Substitutions in a nanobody designed against competence protein ComFB

The target was competence protein ComFB from Bacillaceae.

Target sequence: MIVNAMERIMKDLLDEYQNRLQLTCTCNECLDDILALTLNKTEPRYVTKEEKIMFIKAEFVDKQEMTSLLVKLAECAKIVSDRPLCQKQQKRNDSNHLSYL

Starting nanobody, numbered sequentially along the chain: DVQLVESGGGLVQPGGSLRLSCAASGRTFSIFAMGWFRQAPGKAREFVVAIGRNGSTHDAVSLEGRFTISRDNAKNTVYLQINSLRPEDTAVYYCASVLDILVDDLTDESNYNYWGQGTLVTVSS

Predicted structure:
């Protein structure tokens, strides 16, 4: 089975930093938009066994590597927070299902 | 990969004022906290003032409010206004940035990830 280790790593970072990212909407749709945008800016790291994800995580013990991930996450969180596309916010924003991609 | 470039340093008289600028490029400026540090000849670098991404400011108490930081996110620029200049303010002034969600203490220089090359301020007596 092939898994992209960055999906787990970035999801865990989003969950950990959610309260610090100054999000305007925390619904699952907005969180998934943030995660998708961030993953699309992140080089994938495929492994063939789930237990190998920990070897990929070990690279991000380095402060510069972790900072690079968190900057991407914060940039994408700002994109979504400035213009949320979820159902709740579409009525207020008068948006017609615009895509961030 | 944030690039920071300070400008506005120079020679000034005691009691004068000076405005330093720090232009940022390379990443989204509005997600960073920004700080000013200075290093006088023969001394350790010291904290001057910082501003969070939300505009909250933190200053060194010993500088008695003579140093004011501001930011302009539309111009990707942070400013340091220095008033009532004294000879002991002679130093190289450094701009620095950090993603402030990573840190609670903006006064600690070891927390900052990106640094400019510095601009010299000389206060002649």
């Amino acid at each position: 089975m092939i898994v992209n280790a960055m999906e787990r790593i970035m999801k865990d970072l989003l969950d950990e930093y959610q309260n610090r990212l100054q999000l305007t909407c925390t619904c699952n749709e907005c969180l998934d938009d943030i995660l998708a945008l961030t993953l699309n800016k992140t080089e994938p790291r495929y492994v063939t066994k789930e237990e190998k994800i920990m070897f990929i995580k070990a690279e991000f013990v380095d402060k510069q590597e972790m900072t690079s991930l968190l900057v991407k996450l914060a940039e994408c969180a700002k994109i979504v927070s400035d213009r949320p596309l979820c159902q709740k916010q579409q009525k207020r924003n008068d948006s017609n299902h615009l895509s961030y991609l | 990969d944030v690039q920071l470039v300070e400008s506005g340093g120079g020679l000034v008289q005691p009691g004068g004022s000076l405005r330093l600028s720090c232009a940022a490029s390379g990443r989204t400026f509005s997600i960073f906290a920004m700080g000013w540090f200075r290093q006088a000849p023969g001394k350790a670098r010291e904290f001057v003032v910082a501003i969070g991404r939300n505009g909250s400011t933190h200053d060194a108490v010993s500088l008695e409010g003579r140093f004011t930081i501001s930011r302009d996110n539309a111009k990707n620029t942070v400013y340091l206004q220095i008033n009532s200049l004294r000879p002991e303010d002679t130093a190289v002034y450094y701009c620095a940035s950090v993603l402030d969600i990573l840190v609670d203490d903006l006064t600690d220089e070891s927390n900052y990830n990106y640094w400019g090359q510095g601009t010299l301020v000389t206060v002649s007596s």

All structures and binding changes were computed by a structure prediction model, and none was measured.

The first mutant changed Leu102 to Met in the binder's CDR3, where the leucine lay against target Thr67 and Leu70. With methionine swapped in, the nanobody was predicted to be a much stronger binder, and this became the baseline. Met102 kept those contacts and also reached target Met66, probably because its longer, flexible side chain fitted further along the helix.

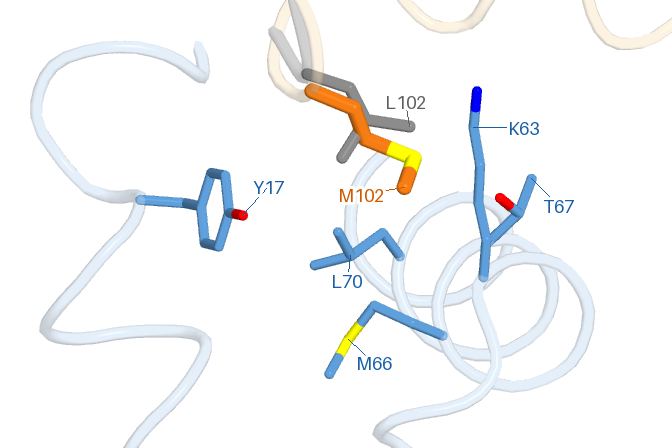
Leu102 to Met near target Met66, Thr67 and Leu70, with the old side chain gray, the new one orange and target residues blue. These views use one predicted model apiece and draw its polar contacts as dashes; the text counts only contacts that most of the models share.

In CDR1, Ile31 to Phe was paired with Phe32 to Tyr. Ile31 had touched target Ala74, Glu75 and Lys78, and Phe32 target Val71. Versus the baseline, the pair was predicted to bind better, and both were carried forward. Phe31 covered the same residues, perhaps more fully, while Tyr32 shifted to target Thr67. Binder Asn113 gained a hydrogen bond to that threonine, although binder Thr28 lost its backbone bond to target Glu75. Neither substitution could be credited alone.

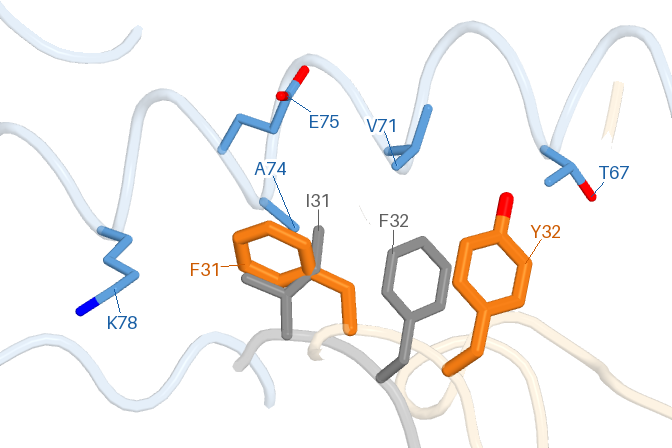
Ile31 to Phe and Phe32 to Tyr near target Thr67, Val71, Ala74, Glu75 and Lys78.

Asp100 to Arg and Asn113 to Thr altered CDR3, where Asp100 grazed target Arg20 and Asn113 bonded to target Thr67. The predicted result was far worse binding. Arg100 found no stable partner, Thr113 rested on target Lys63 and Gln64 without the hydrogen bond, and binder Val103 lost its backbone bond to target Arg20. A positive charge near that arginine may have disturbed the loop.

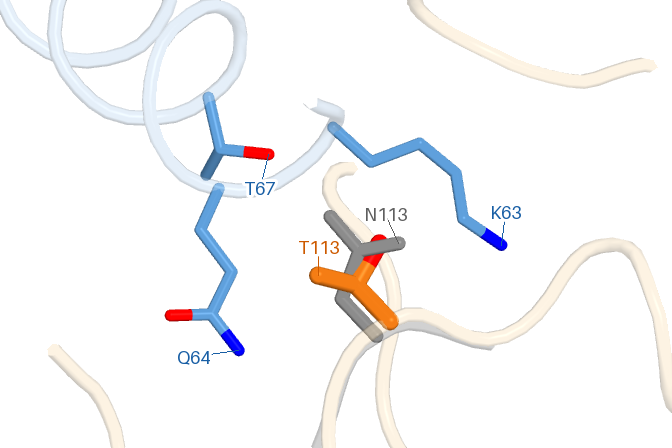
Asn113 to Thr near target Lys63, Gln64 and Thr67.

Asn113 to Trp, made alone, again replaced the residue bonded to target Thr67. Introducing it lowered the predicted affinity, and the baseline stood. Trp113 leaned on target Lys63, while binder Ser110 lost its backbone bond to that lysine. In this setting, the ring apparently did not make up for the lost hydrogen bonds.

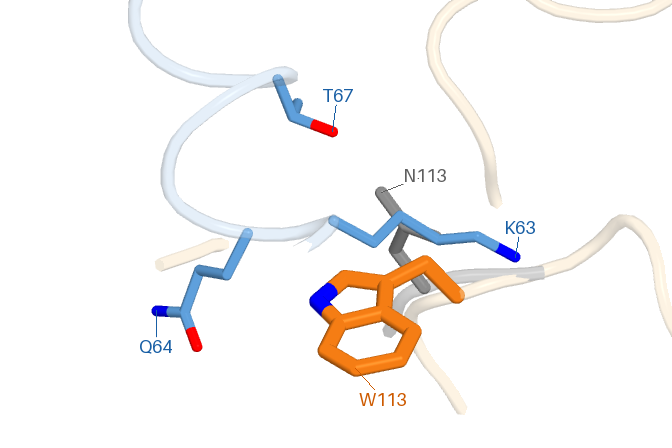
Asn113 to Trp near target Lys63, Gln64 and Thr67.

Another mutant combined Arg27 to Asn, Leu99 to Phe, Asp100 to Asn and Val103 to Ile. Arg27 in CDR1 had formed a salt bridge with target Glu75. In CDR3, Leu99 had covered target Leu70 and Val71, Asp100 had brushed target Arg20, and the Val103 backbone had bonded to it. These swaps left a far weaker predicted binder that could not be placed reliably on the target. Losing the salt bridge and crowding position 99 were both plausible causes.

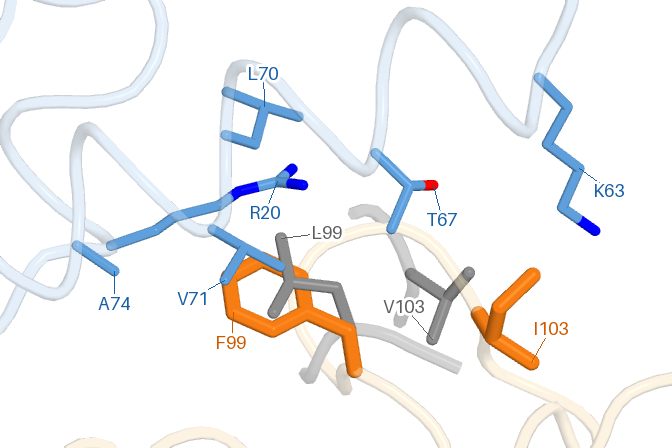
Leu99 to Phe and Val103 to Ile near target Arg20, Leu70 and Val71.

Thr28 to Ser, Asp100 to Phe, Met102 to Leu and Asn113 to Trp were made together. On the target, Thr28 had contacted Val71 and Glu75, Asp100 marginally Arg20, Met102 the Met66, Thr67 and Leu70 patch, and Asn113 Thr67. Compared with the baseline, this mutant was predicted to bind better, and it became the new baseline.

Ser28 hydrogen-bonded to target Glu75, Phe100 met target Gln22, Leu102 lay against target Tyr17 and Leu70, and Trp113 covered target Lys63 and Met66. The binder's N-terminus also engaged target Gln64. Trp113 had been unfavorable alone, and Leu102 reversed an earlier gain, so either the other substitutions outweighed them or their effects depended on context. Trp113 may have taken over the methionine's role at target Met66.

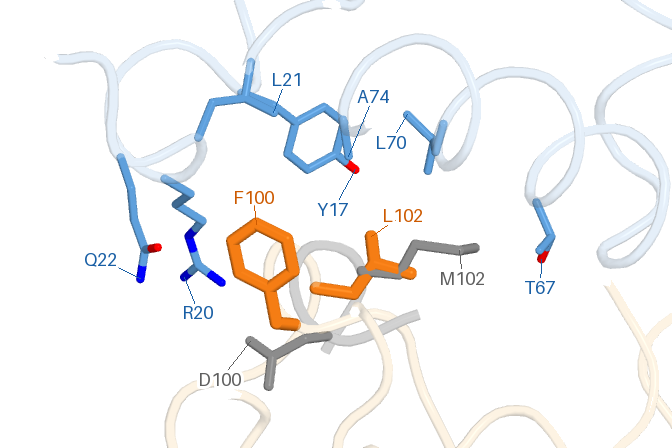
Met102 to Leu and Asp100 to Phe near target Tyr17, Arg20, Gln22 and Leu70.

Arg27 to Met, Ser28 to Asp, Leu99 to Arg and Tyr114 to Asn came next. Arg27 and Ser28 had bonded to target Glu75, and Leu99 had covered target Thr67, Leu70 and Val71. Tyr114, in CDR3, had hydrogen-bonded to target Thr67 and the Lys63 backbone. The prediction was far worse binding, with no dependable pose. An acid beside target Glu75 and a charge on the hydrophobic patch could each have contributed.

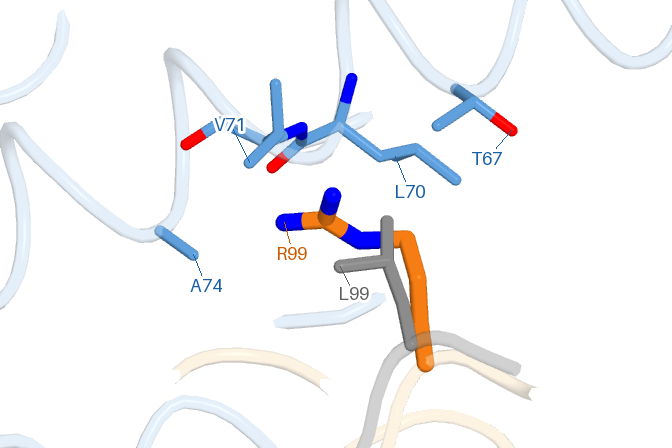
Leu99 to Arg, overlaid on the baseline pose, near target Thr67, Leu70 and Val71.

Tyr114 to Met, on its own, replaced the ring lying along target Lys63, Gln64 and Thr67. Introducing methionine kept the predicted affinity about the same, and the baseline was retained. Met114 touched the same residues without hydrogen bonds, suggesting that covering this surface mattered more than bonding to it.

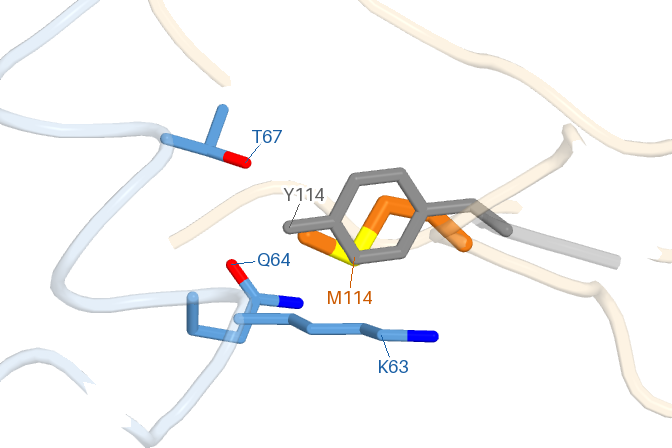
Tyr114 to Met near target Lys63, Gln64 and Thr67.

Ser28 to His, Leu99 to Ser, Ile101 to Trp and Trp113 to Tyr were then combined. Ser28 had bonded to target Glu75, Leu99 had covered target Leu70 and Val71, and Trp113 target Lys63 and Met66. Ile101, in CDR3, had nestled among target Tyr17, Arg20, Leu21 and Leu70. With these swapped in, the nanobody was a far weaker binder in the model, and its position was uncertain. Serine may have left a gap, and tryptophan may have overfilled the site of Ile101.

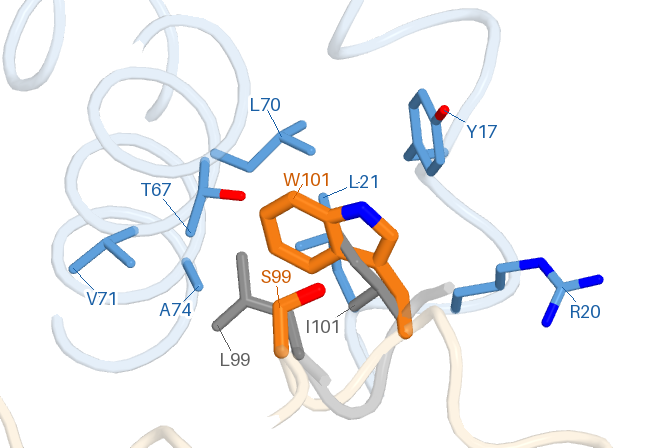
Ile101 to Trp and Leu99 to Ser near target Tyr17, Leu21, Leu70 and Val71.

Ser28 to Tyr and Val103 to Tyr replaced a residue bonded to target Glu75 and one that only skimmed target Arg20. Versus the baseline, the mutant was predicted to bind about equally well, and it was not adopted. Tyr28 kept a hydrogen bond to target Glu75 and reached target Val71, while the Tyr103 backbone bonded to target Arg20. Both positions seemed to have room for a large ring.

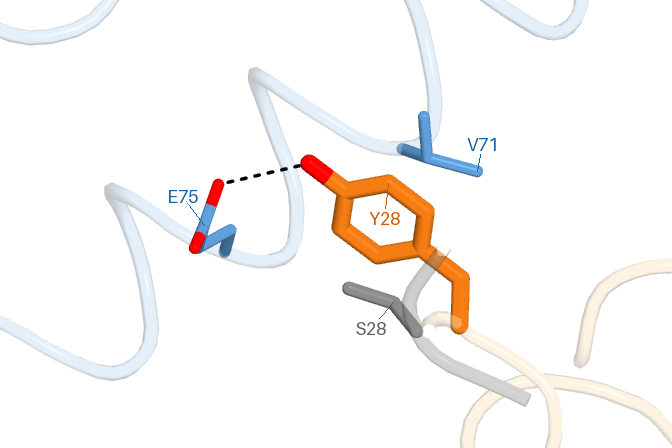
Ser28 to Tyr near target Val71 and Glu75.

Leu99 to Phe and Phe100 to Trp enlarged neighbors that had touched target Thr67, Leu70 and Val71, and target Gln22, respectively. The computed outcome was far worse binding. Phe99 exchanged target Thr67 for Ala74, and Trp100 moved to target Leu21, Ala74 and the Arg20 backbone. Binder Ser28 and Phe31 lost some packing, so the added bulk may have displaced CDR1.

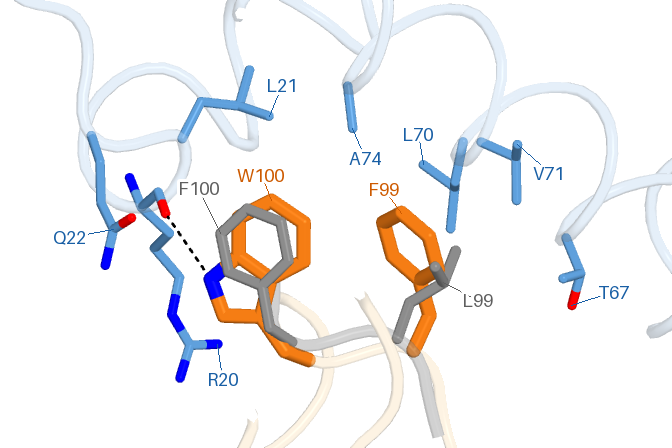
Leu99 to Phe and Phe100 to Trp near target Leu21, Gln22, Leu70, Val71 and Ala74.

Phe100 to Asn and Asp104 to Trp removed the ring on target Gln22 and a CDR3 salt bridge to target Arg20. Introducing them sharply lowered the predicted affinity. Neither new residue held a lasting contact, and Arg53 in the binder's CDR2 lost its hydrogen bond to target Gln22. The missing salt bridge was a likely, though not isolated, contributor.

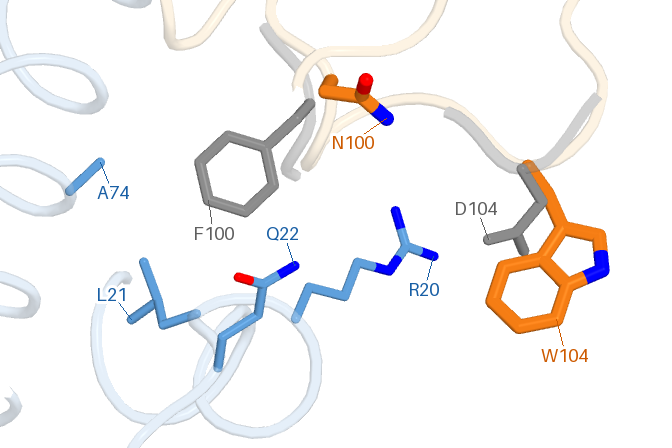
Phe100 to Asn and Asp104 to Trp near target Arg20, Leu21 and Gln22.

A further mutant carried Ser28 to Tyr, Phe31 to Pro, Ile101 to Phe and Asp104 to Thr. Ser28 and Phe31 had gripped the helix around target Glu75, Ile101 had sat between target Tyr17, Leu21 and Leu70, and Asp104 had paired with target Arg20. The swaps gave a much weaker predicted binder with no trustworthy pose. Since Tyr28 had been tolerated earlier, the proline, the bulkier residue 101 or the lost charge was more probably responsible.

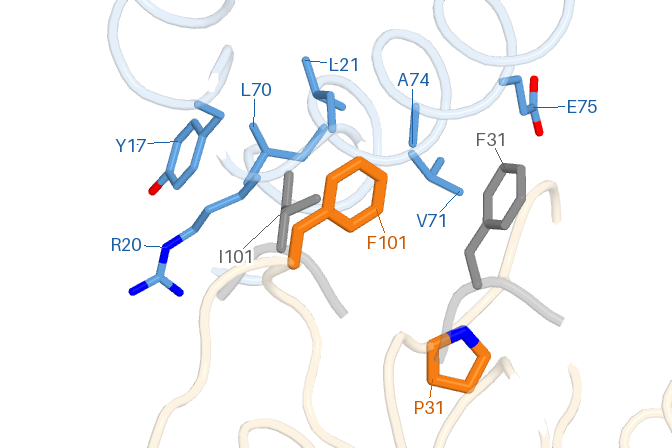
Ile101 to Phe and Phe31 to Pro, overlaid on the baseline pose, near target Tyr17, Leu21, Leu70 and Glu75.

Phe100 to Met and Leu102 to Glu changed the residues resting on target Gln22 and on target Tyr17 and Leu70. Relative to the baseline, the pair was predicted to bind far worse. Met100 made no persistent contact, and binder Arg53 again lost its bond to target Gln22. Glu102 hydrogen-bonded to target Tyr17 and Arg20 but left Leu70, suggesting that polar bonds were a poor substitute for hydrophobic packing here.

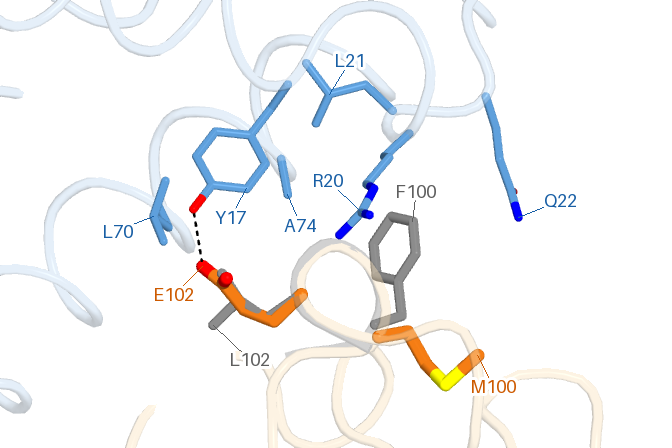
Leu102 to Glu and Phe100 to Met near target Tyr17, Arg20, Gln22 and Leu70.

Arg27 to Asn, Tyr32 to Val, Leu102 to Lys and Tyr114 to Val were tested together. Arg27 had paired with target Glu75, both tyrosines had touched target Thr67, and Leu102 had contacted target Tyr17 and Leu70. The prediction was far worse binding, and no clear binding mode emerged. The lost salt bridge, the smaller side chains and a charge at position 102 were all possible causes.

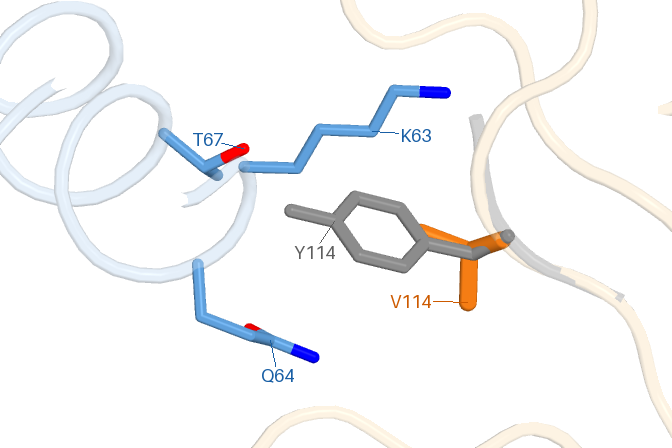
Tyr114 to Val, overlaid on the baseline pose, near target Lys63, Gln64 and Thr67.

Phe100 to Leu and Leu102 to Ile revisited the contacts with target Gln22 and with target Tyr17 and Leu70. Introducing both left the predicted affinity essentially unchanged, and the baseline stayed. Leu100 had no steady partner, while Ile102 remained on target Leu70 and bonded through its backbone to target Arg20. The ring at position 100 thus appeared dispensable, at least alongside Ile102.

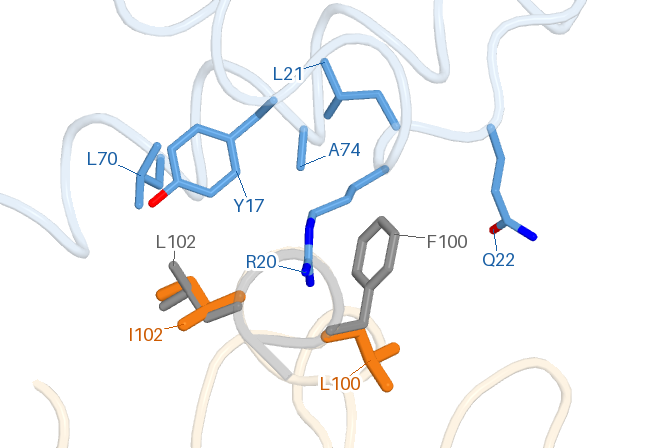
Leu102 to Ile and Phe100 to Leu near target Tyr17, Arg20, Gln22 and Leu70.

The best design overall was the sixth mutant, which had a confidently modelled interface and was predicted to bind far better than the start. Its net substitutions were Thr28 to Ser, Ile31 to Phe, Phe32 to Tyr, Asp100 to Phe and Asn113 to Trp.

Final sequence: DVQLVESGGGLVQPGGSLRLSCAASGRSFSFYAMGWFRQAPGKAREFVVAIGRNGSTHDAVSLEGRFTISRDNAKNTVYLQINSLRPEDTAVYYCASVLFILVDDLTDESNYWYWGQGTLVTVSS

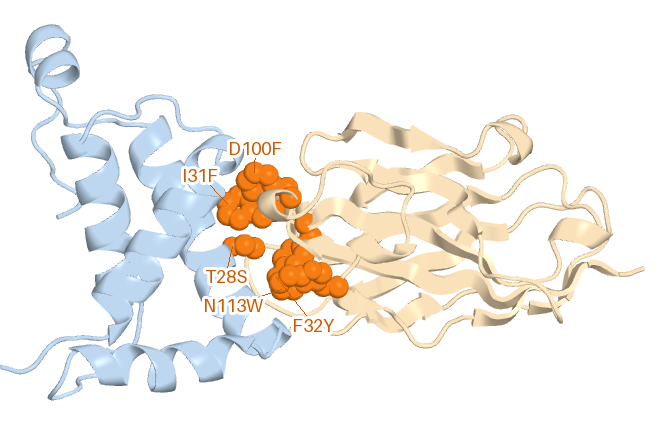
The final complex, with the target pale blue, the binder pale orange and side chains that differ from the start as orange spheres.

Overall, the predictions favored medium-sized hydrophobic residues in CDR3, with Leu99, Ile101 and Leu, Ile or Met at 102 covering target Tyr17, Leu21, Leu70 and Val71. Around this core they favored binder Arg27 and a hydrogen-bonding residue 28 at target Glu75, binder Asp104 at target Arg20, and aromatic residues at binder positions 31 and 32. Binder position 114 accepted Tyr or Met and position 100 Phe or Leu, while Trp113 was favored only alongside other changes. The predictions argued against replacing Leu99, enlarging Ile101, placing a charge at 102 or removing either salt bridge, although each of these was tested only in combination with other substitutions.